Mutating a minibinder against a DUF2267 domain-containing protein from Halalkalicoccus

The binder covers a largely acidic surface of the target, a DUF2267 domain-containing protein from Halalkalicoccus. One helix presents a small patch of alanines and a valine between charged side chains, then leads through an aspartate-rich loop into another helix.

Target sequence: MDESEFYDRVESRAEFGSEDEVLSITHATLRTLSERISEGQARDMADGQPRPIAESLTHHHGNPAEFSREEFAARIAVDDDVDADLEERDERILAVLGTLADAVGEEFSDMRNQLPGEFEELFVEAETEREIEN

Starting binder, 66 residues: GSFRKFVRFKIKDGKKFYASTKPEITEEQAKELEEIFENNPLEELKEKLKEFEEKYGVKAKVVEVN

Predicted structure:
Amino acid sequence: MDESEFYDRVESRAEFGSEDEVLSITHATLRTLSERISEGQARDMADGQPRPIAESLTHHHGNPAEFSREEFAARIAVDDDVDADLEERDERILAVLGTLADAVGEEFSDMRNQLPGEFEELFVEAETEREIEN
Amino acid sequence: GSFRKFVRFKIKDGKKFYASTKPEITEEQAKELEEIFENNPLEELKEKLKEFEEKYGVKAKVVEVN
Repeated sequence: MDESEFYDRVESRAEFGSEDEVLSITHATLRTLSERISEGQARDMADGQPRPIAESLTHHHGNPAEFSREEFAARIAVDDDVDADLEERDERILAVLGTLADAVGEEFSDMRNQLPGEFEELFVEAETEREIEN
Repeated sequence: GSFRKFVRFKIKDGKKFYASTKPEITEEQAKELEEIFENNPLEELKEKLKEFEEKYGVKAKVVEVN
């Protein structure tokens, strides 16, 4: 999946007011995910991805921060700096995660399995919507 | 620096808010921020947070989560 296709798929899975909003939530989500997972897992998922995607996935260096699913959404919201309502933002986060799951494949499932149950449910939701072909 | 410390607020009607500050605040300042949120109605929070920002020389960002 090239960079342009990544953004097009994110845009097809949620409502956005502009391409700038697509880019913003995509990179805010990926950078925040990089903070929550190990460097090794981040590099495994980044392998073979377009440079801007890989750079955000590997943004964080050092030990993962241990924060909840709620704080995950809060960190994205602070970083995204786009005026979207709560429901729109949550749908956009799922759109990014679902697109990442499509792009990365098996490594996404490996990453999901190392996280606490509340994260697993979030990421399974993202993958399931992808499979239903809405 | 970047926004660093995330303080979770709780409101009676089930709405959840986080605050983050730039620069990072102390644990004592974070407790004060939590008390501001807990002791004031939602409609007064914007002004109370502005007072907190001025008192400690920080910028605060508040976001709602599910």

At the start, binder Arg8, Lys16 and Tyr18 gather around target Glu70. Binder Phe6, Ser20, Val63 and Val65 lie across the patch formed by target Ala73, Ala74, Ala77 and Val78. Binder Lys61 pairs with target Asp81, and the binder's C-terminus reaches target Leu86, Arg89 and Asp90.

All structures and effects on binding here are computed predictions, not laboratory measurements. Each round mutates the incumbent, the best binder so far.

Round 1. In terms of predicted binding, mutating glutamate 64 to tyrosine and asparagine 66 to serine is a step backward from the starting design. Both original residues rest on target Leu86, with hydrogen bonds from the binder's Glu64 backbone to target Arg89 and from its Asn66 to target Asp90. The variant cannot be placed reliably, so its contacts are unknown. The starting design stays.

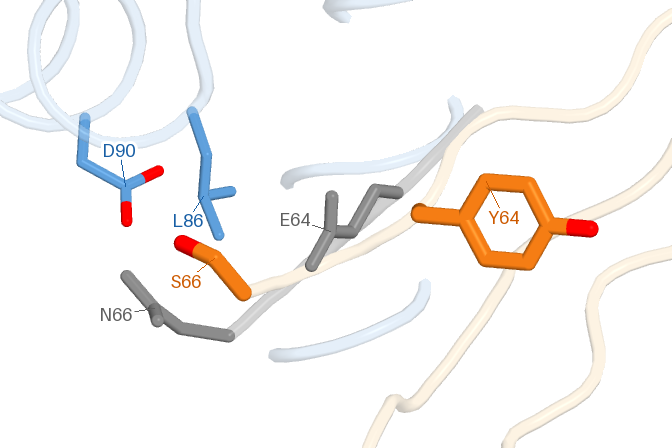
Glutamate 64 to tyrosine and asparagine 66 to serine, overlaid on the earlier pose, with old side chains gray, new ones orange, and target Leu86 and Asp90 blue. Here and below, any dashes link polar atoms that lie close in one sampled model; the text counts only contacts that most of the models share.

Round 2. Carrying arginine 8 to lysine and phenylalanine 9 to lysine, the binder forms a predicted interaction far stronger than the incumbent's. Position 8 gives up its salt bridge to target Glu70, and position 9, previously without a lasting contact, takes it over. The binder shifts: its Lys5 meets target Arg75, its Val7 meets target Glu71, and its Lys22 nears target Arg31, while its Phe6 leaves target Arg75 and Val78. Moving the bridge along the strand may seat the sheet better. Both mutations are kept.

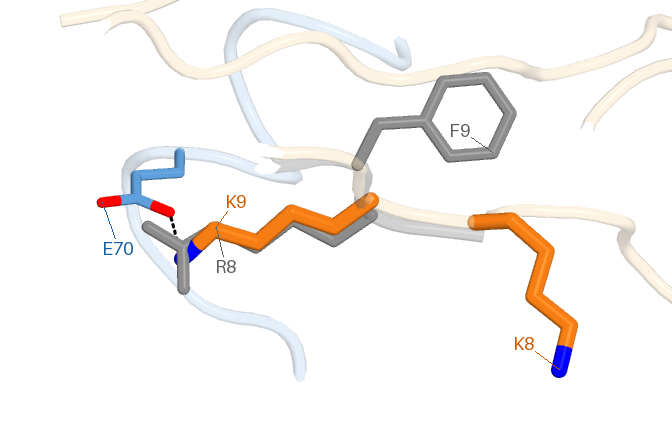
Arginine 8 to lysine and phenylalanine 9 to lysine, with target Glu70.

Round 3. For valine 7 to isoleucine with alanine 60 to isoleucine, the computed effect on binding is strongly unfavorable. Binder Val7 lies against target Glu71 and binder Ala60 grazes target Val78, but neither isoleucine holds a contact. The pose moves, breaking the bridge from binder Lys9 to target Glu70, perhaps because the strands accommodate the extra bulk poorly. The incumbent stands.

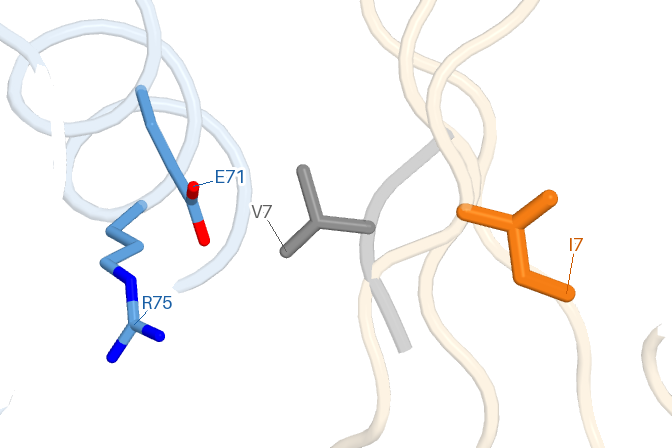
Valine 7 to isoleucine, with target Glu71 and Arg75.

Round 4. The binder is modified through lysine 9 to leucine and lysine 22 to tyrosine, and its predicted affinity falls. The lysines form salt bridges with target Glu70 and Asp79, respectively, and their uncharged replacements engage nothing consistently. In the shifted pose, binder Lys8 picks up target Glu70 and binder Phe6 returns to target Arg75 and Val78, apparently without making up the loss. Neither mutation is kept.

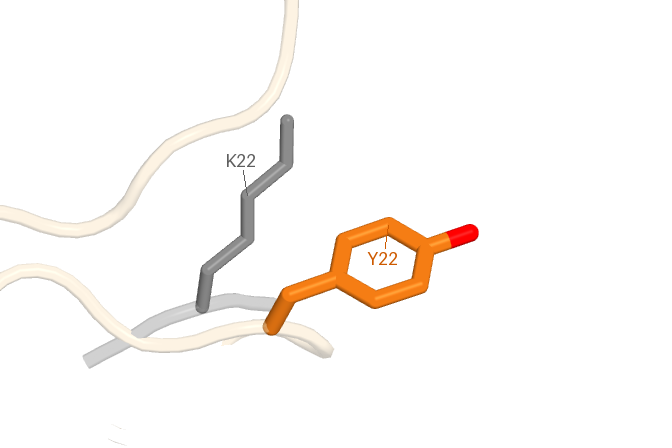
Lysine 22 to tyrosine, with the old binder overlaid on the new pose and no target residue near enough to draw.

Round 5. Mutating tyrosine 18 to methionine, serine 20 to aspartate and lysine 61 to glutamate is predicted to make the design bind far worse. In the incumbent, Tyr18 hydrogen-bonds to target Glu70, Ser20 touches target Val78, and Lys61 pairs with target Asp83. No dependable pose emerges for the variant. Two new carboxylates facing an acidic surface could be repelled, though the three mutations cannot be separated. All are dropped.

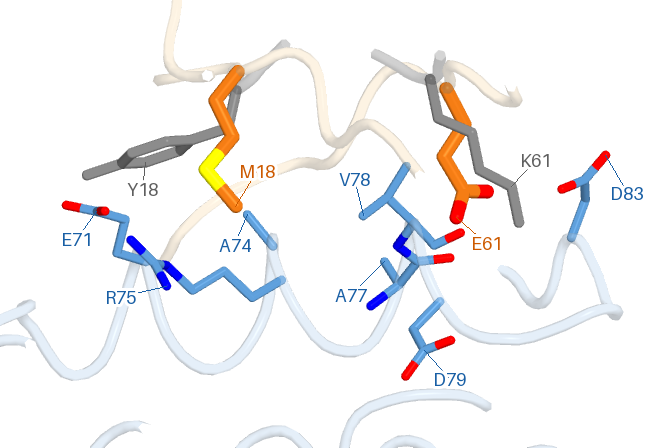
Tyrosine 18 to methionine and lysine 61 to glutamate, overlaid on the earlier pose, with target Glu71, Ala74, Arg75, Ala77, Val78, Asp79 and Asp83.

Round 6. Relative to the incumbent, lysine 22 to tyrosine with alanine 60 to glutamate seems, as modelled, to strongly disfavor complex formation. The pair removes the charge that bridges to target Asp79 and puts an acid where alanine brushes target Val78. The variant's placement is uncertain, but a more negative binder face plausibly suits the nearby target aspartates poorly. The incumbent remains.

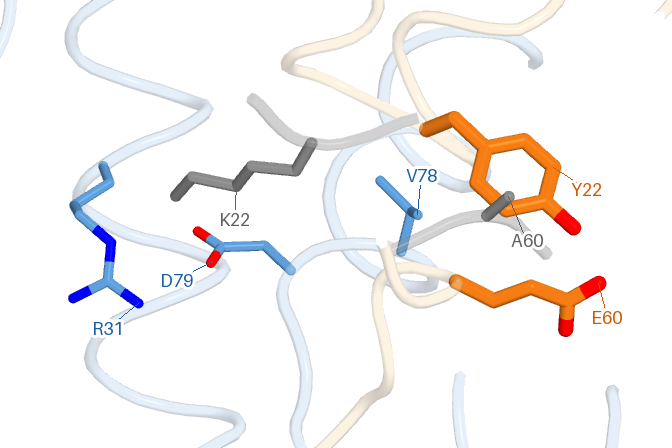
Lysine 22 to tyrosine and alanine 60 to glutamate, overlaid on the earlier pose, with target Arg31, Val78 and Asp79.

Round 7. In terms of modelled binding, lysine 61 to histidine with valine 65 to isoleucine is a large step backward. Binder Lys61 hydrogen-bonds to the backbone of target Ala77 and Asp80, lies along target Ala77 and Val78, and pairs with target Asp83. Binder Val65 touches target Glu70. The variant has no trustworthy pose, but a shorter, mostly neutral histidine probably cannot do all of the lysine's jobs. Both mutations are discarded.

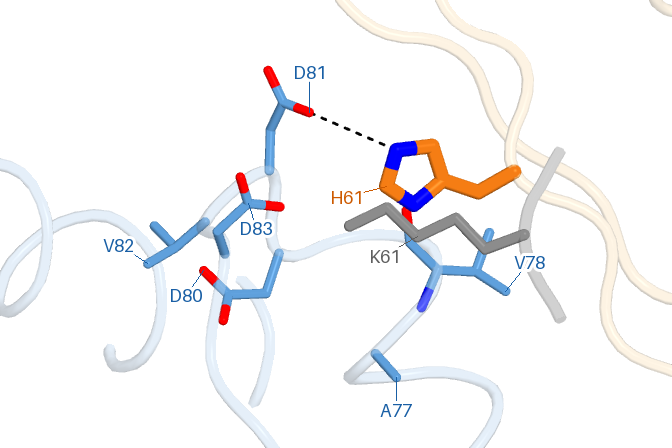
Lysine 61 to histidine, with target Ala77, Val78, Asp80, Asp81, Val82 and Asp83.

Round 8. Carrying tyrosine 18 to phenylalanine and lysine 61 to arginine, the binder is expected to interact far more weakly than the incumbent. Its Phe18 still covers target Glu70, Glu71 and Ala74 but lacks the hydroxyl for the hydrogen bond. Its Arg61 retains only the contact with target Val78, losing the backbone bonds and the salt bridge. Keeping a ring and a charge appears insufficient when the polar geometry changes. The incumbent holds.

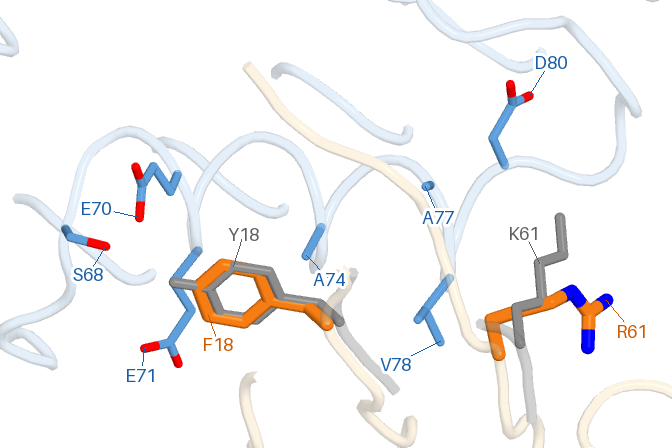
Tyrosine 18 to phenylalanine and lysine 61 to arginine, with target Ser68, Glu70, Glu71, Ala74, Ala77, Val78 and Asp80.

Round 9. For lysine 59 to histidine with asparagine 66 to arginine, the predicted effect on binding is unfavorable. Binder Lys59 rests on target Val78, bonds to the backbone of target Asp79 and pairs with target Asp81, whereas histidine only skims the valine. Binder Arg66 forms a salt bridge with target Asp90 in place of a hydrogen bond, but leaves target Leu86. The new bridge seems not to repay these losses, and neither mutation is kept.

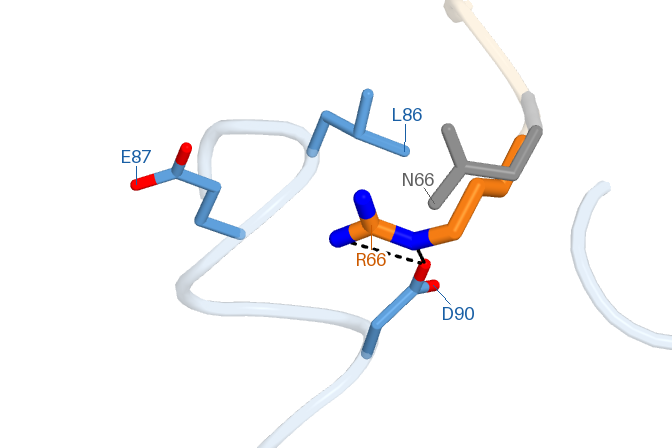
Asparagine 66 to arginine, with target Leu86, Glu87 and Asp90.

Round 10. The binder is modified through lysine 5 to phenylalanine and lysine 16 to arginine, and its computed affinity falls sharply. Phenylalanine removes a like-charge approach to target Arg75, but also the packing there. Arginine keeps the salt bridge to target Glu70 without lying against that residue as lysine does. Binder Val7 also loses target Glu71, which binder Phe6 now touches. Looser packing may explain the drop, and the incumbent stays.

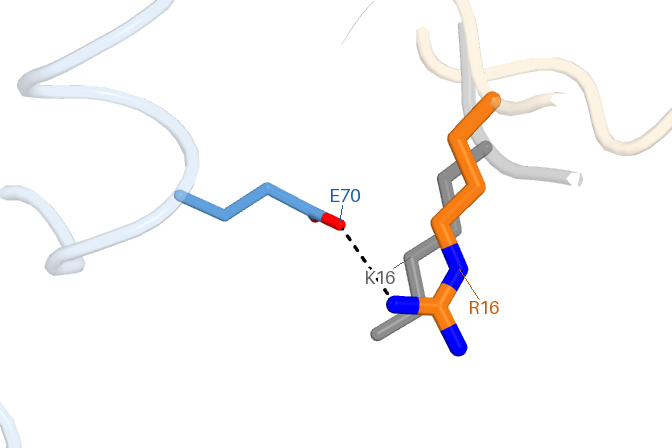
Lysine 16 to arginine, with target Glu70.

Round 11. Mutating lysine 22 to histidine and asparagine 66 to glutamine is predicted to make the design bind better. Binder His22 stays against target Asp79, giving up the salt bridge but also the like-charge approach to target Arg31. Binder Lys59 now pairs with that aspartate instead. Binder Gln66 keeps target Leu86 and loses the hydrogen bond to target Asp90. Relief of repulsion is a plausible cause, though neither mutation is tested alone. Both carry forward.

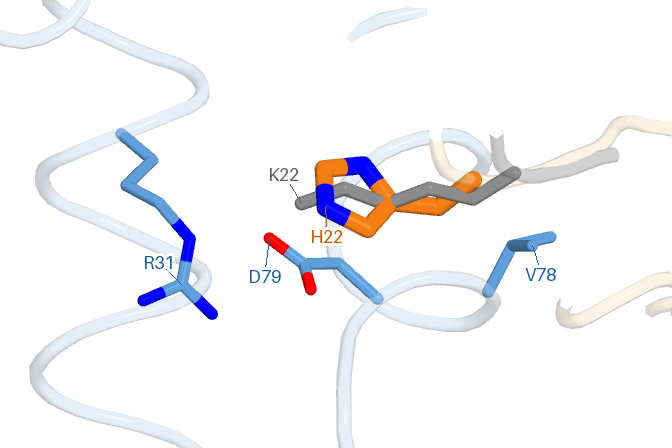
Lysine 22 to histidine, with target Arg31, Val78 and Asp79.

Round 12. Relative to the new incumbent, serine 20 to isoleucine with histidine 22 to lysine seems to disfavor complex formation in the prediction. Where serine hardly reaches target Val78, isoleucine spans target Ala74, Arg75 and Val78. Binder Lys22 regains its bridge to target Asp79 along with its closeness to target Arg31, and binder Lys59 stops packing against the aspartate. These costs may outweigh the added nonpolar contact. The incumbent stands.

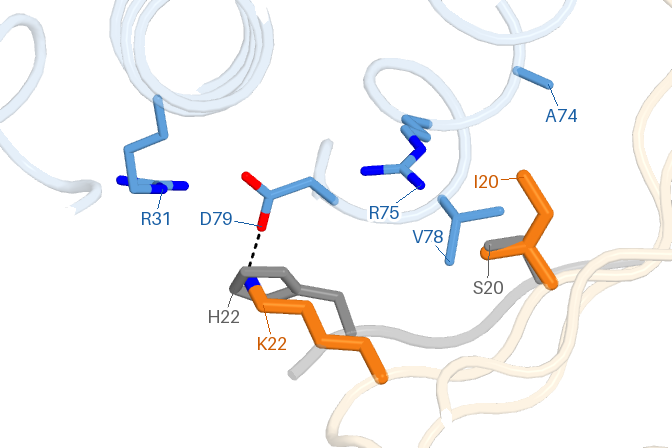
Serine 20 to isoleucine and histidine 22 to lysine, with target Arg31, Ala74, Arg75, Val78 and Asp79.

Round 13. In terms of predicted binding, combining phenylalanine 3 to leucine, serine 20 to isoleucine and histidine 22 to lysine is a step backward. Binder position 3, in a loop, has no stable contact with either side chain. Binder Ile20 again covers the helix, but binder Lys22 still sits near target Arg31, and binder Lys59 loses both packing and salt bridge with target Asp79. Nothing is kept.

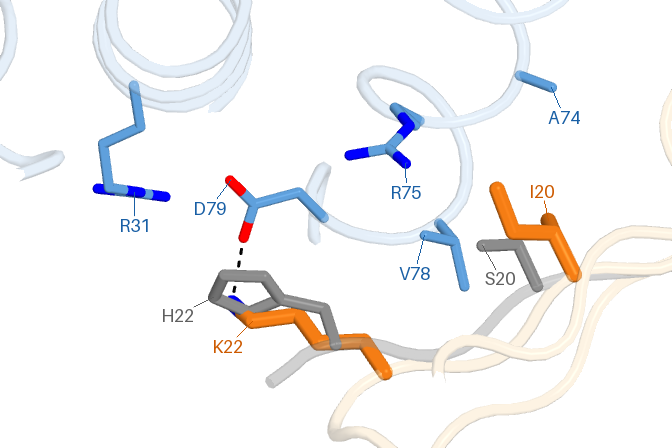
Serine 20 to isoleucine and histidine 22 to lysine, beside target Arg31, Ala74, Arg75, Val78 and Asp79.

Round 14. Carrying lysine 5 to asparagine, valine 7 to alanine and lysine 9 to tyrosine, the binder forms a weaker modelled interaction than the incumbent. Its Asn5 and Ala7 preserve the contacts with target Arg75 and Glu71, but its Tyr9 loses the bridge to target Glu70. Binder Lys59 also loses its bridges to target Asp79 and Asp81, the latter passing to binder Lys61. Reduced charge pairing is the likely cost. The incumbent remains.

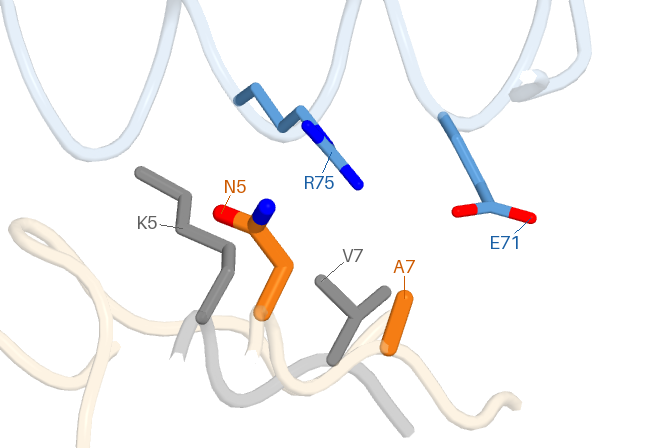
Lysine 5 to asparagine and valine 7 to alanine, with target Glu71 and Arg75.

Round 15. For tyrosine 18 to phenylalanine with valine 63 to isoleucine, the computed effect on binding is strongly unfavorable. Binder Ile63 adds target Val78 to its contacts with target Ala74 and Ala77. However, the hydrogen bond to target Glu70 disappears, as do the salt bridges of binder Lys59. Together with round 8, this suggests that the tyrosine hydroxyl matters, although neither round isolates it. Both mutations are dropped.

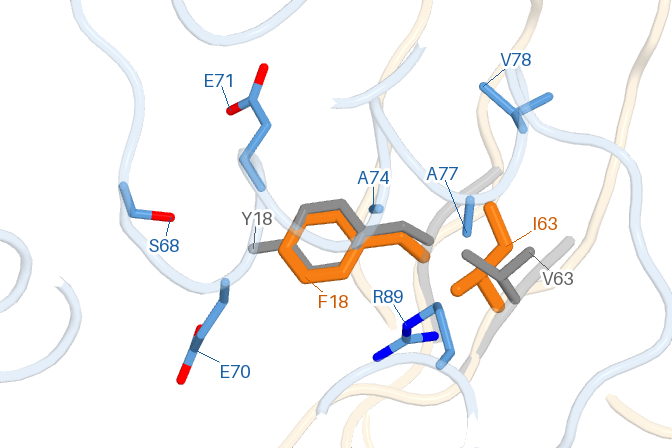
Tyrosine 18 to phenylalanine and valine 63 to isoleucine, with target Ser68, Glu70, Glu71, Ala74, Ala77, Val78 and Arg89.

Round 16. The binder is modified through serine 20 to isoleucine, histidine 22 to lysine and glutamate 24 to proline, and its predicted affinity falls steeply. Binder Ile20 and Lys22 behave as in round 13, while binder Lys59 leaves target Asp79 and bonds to the backbone of target Val78. Binder position 24 holds no contact before or after, so contacts do not explain the size of the drop; proline may strain the loop. The incumbent holds.

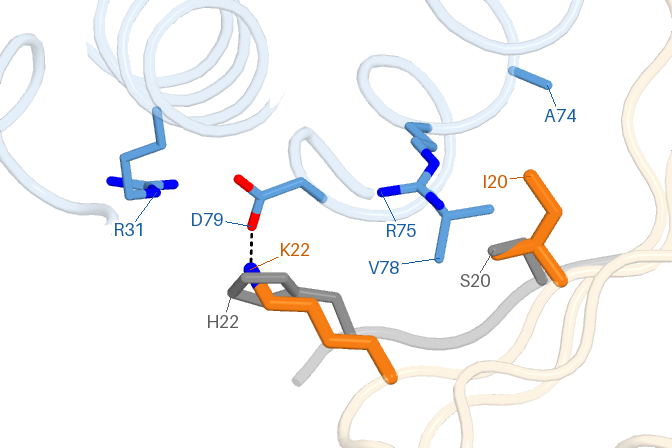
Serine 20 to isoleucine and histidine 22 to lysine, shown with target Arg31, Ala74, Arg75, Val78 and Asp79.

Round 17. Mutating serine 20 to isoleucine, histidine 22 to lysine and proline 23 to aspartate is predicted to make the design bind better. Binder Ile20 covers target Ala74, Arg75 and Val78, and binder Lys22 pairs with target Asp79, now without crowding target Arg31. Binder Lys59 trades target Asp79 for backbone bonds to target Val78 and Asp80. Only binder Asp23 distinguishes this variant from round 12, so it makes the difference despite having no steady contact of its own. It may let the loop relax or help orient the neighboring lysine. All three mutations are kept.

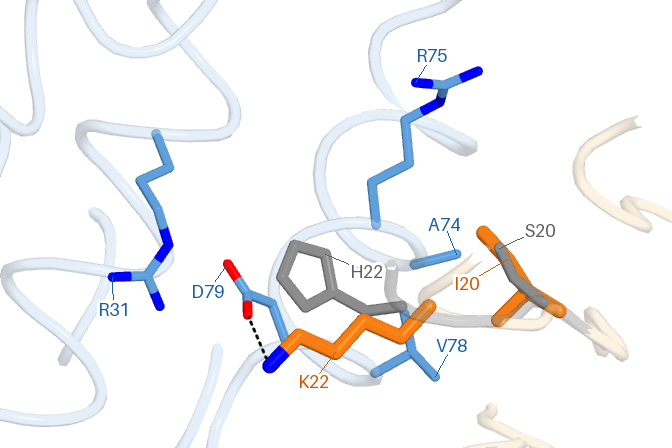
Serine 20 to isoleucine and histidine 22 to lysine, alongside target Arg31, Ala74, Arg75, Val78 and Asp79.

Round 18. Relative to this incumbent, tyrosine 18 to histidine with lysine 59 to tryptophan seems, as modelled, to strongly disfavor complex formation. Binder Tyr18 bonds to target Glu70, and binder Lys59 holds the target backbone and target Asp81. The variant has no reliable placement. Histidine may be too short for the first role, and tryptophan lacks the charge for the second. Neither is kept.

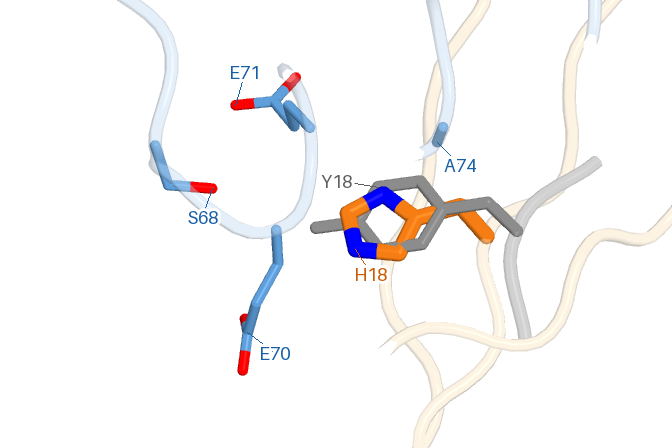
Tyrosine 18 to histidine, with target Ser68, Glu70, Glu71 and Ala74.

The best design overall comes from round 17. It is predicted to bind far better than the start, with a confidently modelled interface. It carries arginine 8 to lysine, phenylalanine 9 to lysine, serine 20 to isoleucine, proline 23 to aspartate and asparagine 66 to glutamine, with position 22 back at lysine.

Final binder: GSFRKFVKKKIKDGKKFYAITKDEITEEQAKELEEIFENNPLEELKEKLKEFEEKYGVKAKVVEVQ

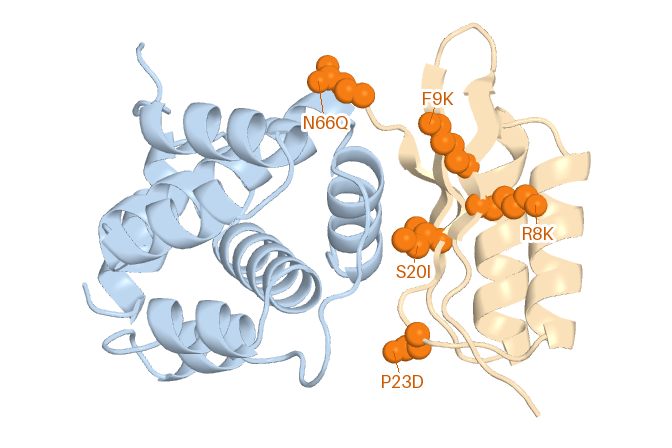
The whole final complex, with the target pale blue, the binder pale orange and side chains that differ from the start as orange spheres.

The predictions favor a binder with a nonpolar center bordered by lysines. At one end, binder Lys9, Lys16 and the hydroxyl of Tyr18 converge on target Glu70. In the middle, binder Ile20 and Val63 cover target Ala74, Ala77 and Val78, although the Ile20 and Lys22 pair comes out ahead only with aspartate replacing proline at binder position 23. At the other end, binder Lys22 pairs with target Asp79, binder Lys59 with target Asp81, and binder Lys46 and Lys61 with target Asp83, while the lysines at 59 and 61 also bond to the target backbone. Binder Glu64 and Gln66 rest on target Leu86.

Because the mutations come in groups, the warnings are inferences. The predictions disfavor variants that replace binder Tyr18 or the lysines at 9, 16, 59 and 61, even with the phenylalanine or arginine substitutions tried. They also disfavor those with acids at binder positions 20, 60 or 61, added bulk at 7 and 60, or proline at 24. Positive charge appears most useful where it reaches a target carboxylate while staying clear of target Arg31.